The starting design is a 66-residue minibinder of three helices, modelled against an archaeal Roadblock/LAMTOR2 domain-containing protein. Its first two helices make most of the contacts. Every structure and outcome here comes from computation, not measurement.

Target: MRWYLFVSIPSYNKFINLAYISSMMANNSNYKEICNKILMLSPKIRYAGIINRFGKTIAGSMRSDVRPLFKPEEARDEFFLTAVKESMRERFYNSLGKCSFTLTVHEKVDLISFLHDKYIVYISVDKGLAYDDVGRIVKEANMLLASD

Starting binder: MKLSEFSKLAIAYIARSLYDFLKEYGLENADEIVAEFKEEVKDYLEDDYGVDFDDFVEEVIEAVKQ

The binder's Tyr13, Ile14, Phe37, Val41 and Tyr44 gather around the target's Phe54, while its Ser7, Asp48 and Tyr49 meet the target's Arg76. Each step makes substitutions in the running best, initially this binder.

True or false: glutamate in place of Phe21, with phenylalanine in place of Tyr49, strengthens binding. Prediction: false; binding is essentially unchanged. On helix 1, position 21 trades packing against the target's Ile16 for a salt bridge with its Arg53. Position 49 still touches the target's Arg76, but the binder shifts and its Ser17 loses a hydrogen bond to Arg53. The pair is dropped.

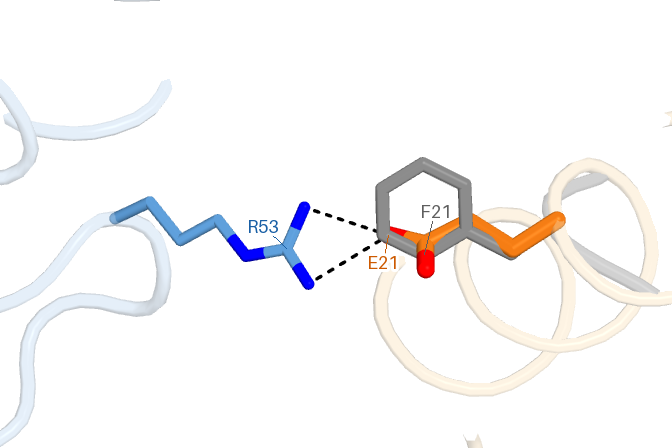
Glutamate in place of Phe21 near the target's Arg53, with old side chains gray, new ones orange and target residues blue throughout. These views use one predicted model apiece and draw its polar contacts as dashes; only those that persist from model to model count as bonds in the text.

Glutamate in place of Phe21, alone, would impair recognition of the target. True? Prediction: not true; recognition would improve. The same salt bridge forms, apparently outweighing some lost helix 1 packing. This suggests that removing Tyr49's hydroxyl cancelled the benefit before. Glu21 is carried forward.

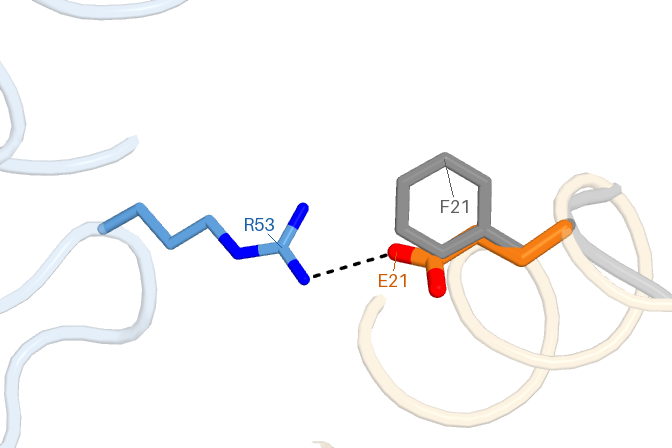
Glutamate in place of Phe21 beside the target's Arg53.

With valine in place of Ile14 and isoleucine in place of Glu40, does the binder attach better? Prediction: no, far less well. No reliable pose emerges. Ile14 lay against the target's Phe54, and Glu40 bonded with its Asn52 and Arg53. Shortening one or uncharging the other could be responsible.

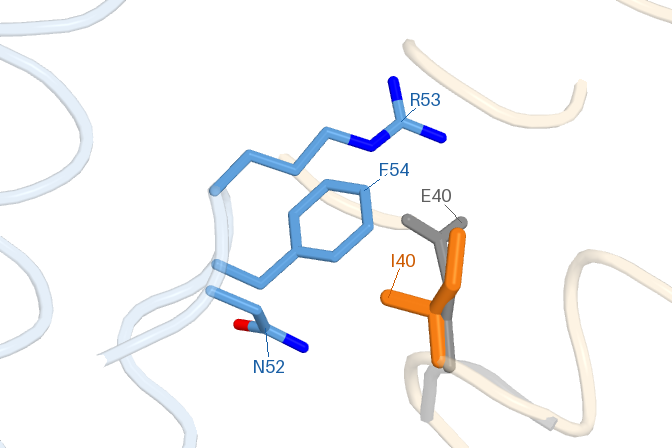
Isoleucine in place of Glu40, overlaid on the earlier pose by the target's Asn52, Arg53 and Phe54.

Does tyrosine in place of Leu3, with arginine in place of Asp43, reduce binding? Prediction: yes, sharply. The old residues touched the target's Val7 and Tyr20, respectively. The variant has no trustworthy placement, so contacts cannot explain the loss.

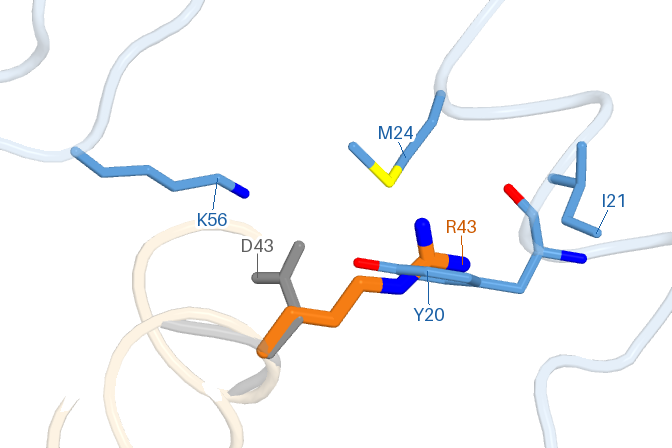
Arginine in place of Asp43, overlaid on the earlier pose near the target's Tyr20, Ile21, Met24 and Lys56.

Does leucine in place of Lys8, with tyrosine in place of Glu59, strengthen or weaken the complex? Prediction: it weakens it. Position 8 makes no consistent contact either way, while position 59, on helix 3, loses touch with the target's Phe6. That loss may contribute.

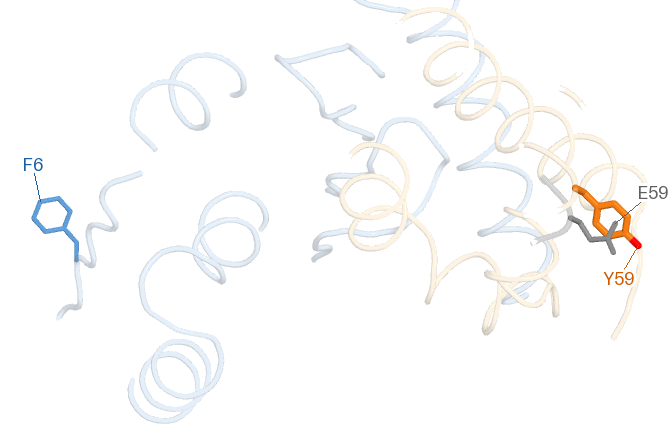
Tyrosine in place of Glu59, with the target's Phe6.

Is isoleucine in place of Ala10 an upgrade over the running best? Prediction: no, a large downgrade. Both residues touch the target's Phe80, but the binder shifts, and its Ser7 and Asp48 lose their hydrogen bonds to the target's Arg76. The branched side chain probably needs more room than this spot offers.

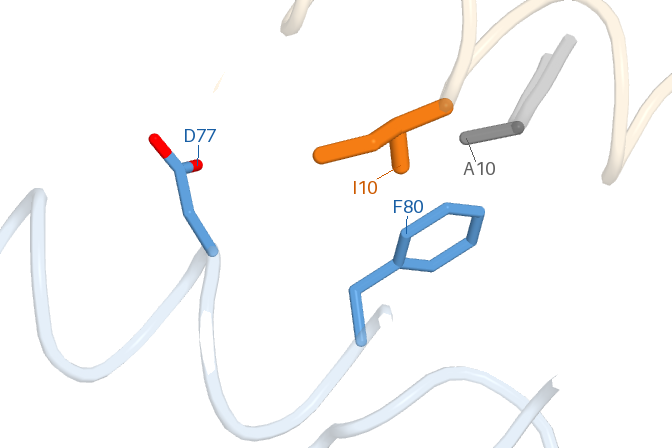
Isoleucine in place of Ala10 by the target's Asp77 and Phe80.

True or false: tyrosine in place of Phe6 strengthens binding. Prediction: false; binding stays about level. The ring, early in helix 1, keeps the target's Asp77 and Phe80 but leaves its Leu81. The added hydroxyl seems tolerated, and Phe6 stays.

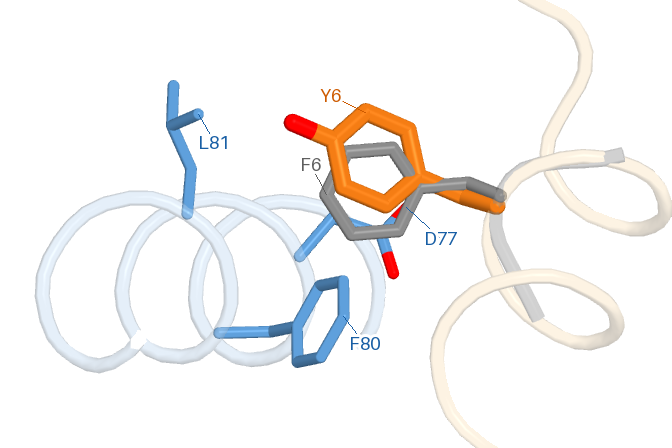
Tyrosine in place of Phe6 near the target's Asp77, Phe80 and Leu81.

Lysine in place of Phe6, with threonine in place of Val60, would impair recognition. True? Prediction: true, severely. Lysine retains the target's Asp77 but loses Phe80 and Leu81, plausibly because a charged group suits them poorly. Position 60 has no lasting target contact, though a polar residue there might unsettle the binder's fold.

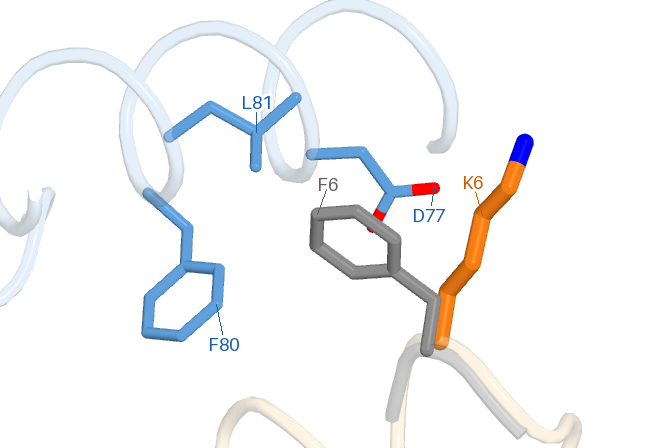
Lysine in place of Phe6, with the target's Asp77, Phe80 and Leu81.

Does the binder attach better with tryptophan in place of Phe6 and phenylalanine in place of Gly50? Prediction: no, much less well. No convincing pose is found. Tryptophan may crowd the target's Phe80 and Leu81, or the binder's loop may need Gly50, which only grazed the target's Ile9.

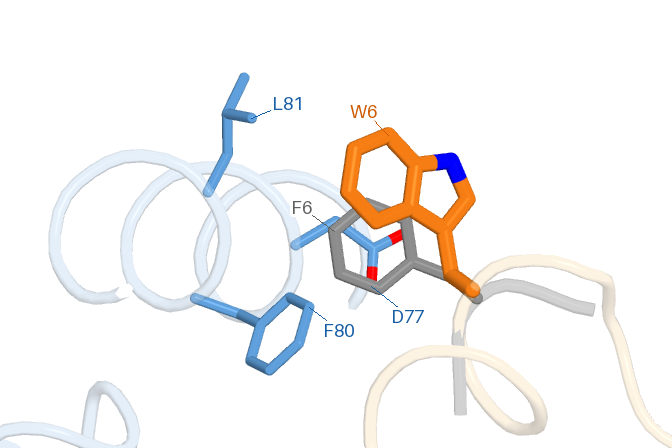
Tryptophan in place of Phe6, with the target's Asp77, Phe80 and Leu81.

Does glutamine in place of Ala10, with tyrosine in place of Phe56, reduce binding? Prediction: yes, it reduces it. Glutamine keeps the target's Phe80 and hydrogen-bonds to its Phe54 backbone, but the binder's Tyr44 loses its own bond there. Ser7 and Asp48 again release the target's Arg76, and position 56 leaves the target's Phe6. The new bonds, including one from Tyr49 to Arg76, apparently cannot compensate.

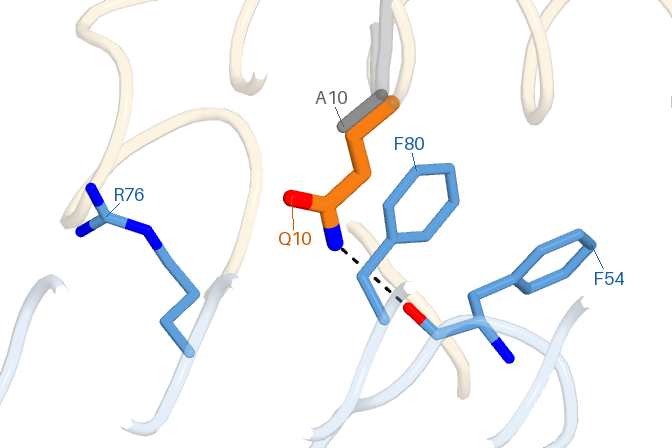
Glutamine in place of Ala10 among the target's Phe54, Arg76 and Phe80.

Does isoleucine in place of Ala10, with tyrosine in place of Phe37, strengthen or weaken the complex? Prediction: it weakens it. Ile10 still meets the target's Phe80. On helix 2, Tyr37 preserves packing against the target's Phe54 and adds a hydrogen bond to its Arg53. The decline is milder than with Ile10 alone, suggesting that Tyr37 helps.

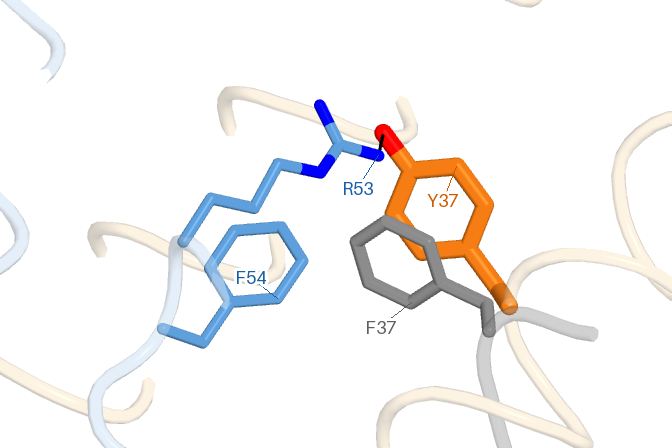
Tyrosine in place of Phe37 beside the target's Arg53 and Phe54.

Is tryptophan in place of Gly50 an upgrade over the running best? Prediction: no, a steep downgrade. A faint contact with the target's Ile9 gives way to no dependable pose. Both aromatic replacements here accompany large losses, perhaps because the loop needs glycine's small size or backbone freedom.

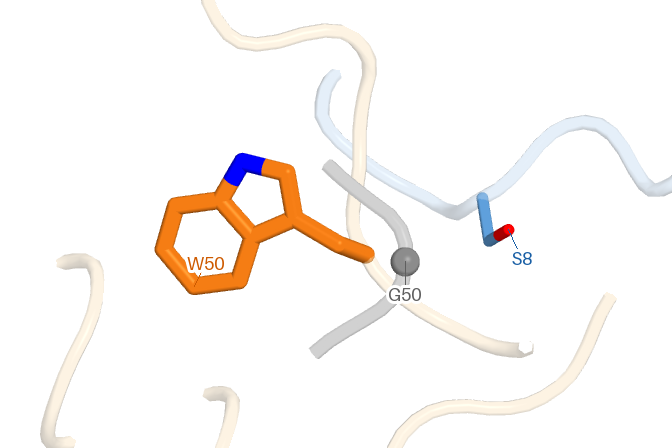
Tryptophan in place of Gly50, overlaid on the earlier pose near the target's Ser8.

True or false: methionine in place of Phe6, with isoleucine in place of Glu36, strengthens binding. Prediction: true, binding improves. Methionine keeps the target's Asp77 and Leu81, though not Phe80. Where Glu36 had no stable partner, isoleucine reaches from helix 2 to the target's Ile21 and Met25, a natural hydrophobic match. The pose shifts and Glu21's salt bridge lapses. Neither substitution can be credited alone, and both are carried forward.

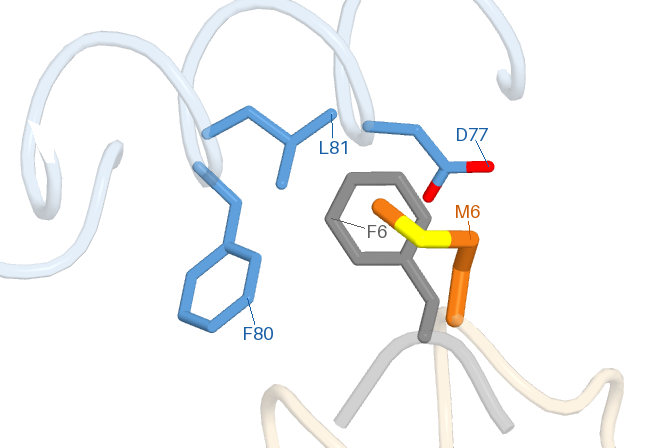
Methionine in place of Phe6 by the target's Asp77, Phe80 and Leu81.

Tyrosine in place of Phe37, with aspartate in place of Glu59, would impair recognition. True? Prediction: not true; recognition would improve. Tyr37 again adds a hydrogen bond to the target's Arg53 while staying on Phe54. The shorter Asp59 keeps the target's Arg2 and gains packing and a hydrogen bond with its Tyr4, and the binder's Ala63 reaches the target's Leu5. Both substitutions may contribute, and both are kept.

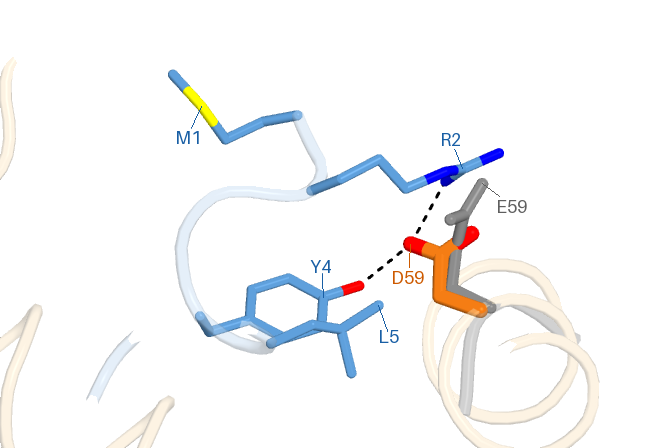
Aspartate in place of Glu59 near the target's Met1, Arg2, Tyr4 and Leu5.

With valine in place of Leu9 and aspartate in place of Glu39, does the binder attach better? Prediction: no, about as before. The old residues only brushed the target, whereas Val9 rests on its Phe80 and Asp39 on its Met25. However, the binder's Tyr13 loses a hydrogen bond to the target's Asn13, and Asp59 loses packing against the target's Tyr4. Gains and losses seem to cancel, and neither substitution is retained.

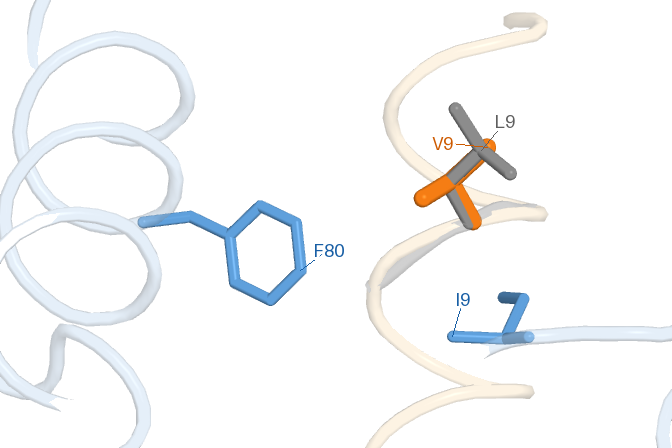
Valine in place of Leu9, with the target's Ile9 and Phe80.

Does lysine in place of Ala10, with valine in place of Glu39, reduce binding? Prediction: yes, greatly. Lysine keeps the target's Phe80 and forms a salt bridge with its Asp77, while valine meets its Met24. Yet the binder's Ser7, Asp48 and Tyr49 all lose the target's Arg76. Bulk at position 10 is again the likely cause, although it is not isolated here.

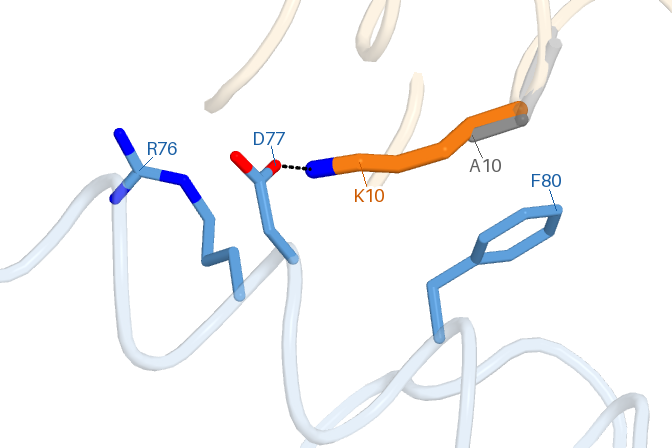
Lysine in place of Ala10 among the target's Arg76, Asp77 and Phe80.

The best design overall carries Met6, Glu21, Ile36, Tyr37 and Asp59. It is predicted to bind far better than the start, with a confidently modelled interface in which Glu21 again pairs with the target's Arg53.

Final binder: MKLSEMSKLAIAYIARSLYDELKEYGLENADEIVAIYKEEVKDYLEDDYGVDFDDFVEDVIEAVKQ

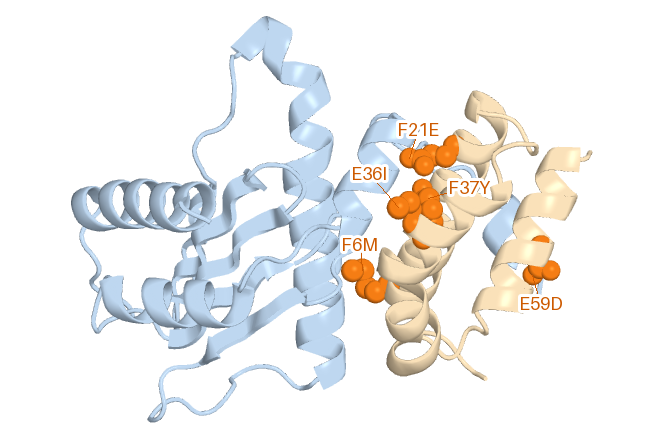
The final complex, target pale blue and binder pale orange, with side chains that differ from the start as orange spheres.

So what does this target want? The predictions favor nonpolar packing around its Phe54, supplied by the binder's Tyr13, Ile14, Tyr37, Val41 and Tyr44, and acidic or hydrogen-bonding partners for its Arg53, supplied by Glu21, Tyr37 and Glu40. They favor keeping Ser7, Asp48 and Tyr49 on the target's Arg76. On evidence from paired substitutions, they also favor an uncharged, moderately sized residue at binder position 6, a hydrophobic one at 36 and a short acid at 59. They disfavor enlarging Ala10 or putting a large ring in place of Gly50, and they suggest that a new bond is worth little if it displaces those already holding the interface.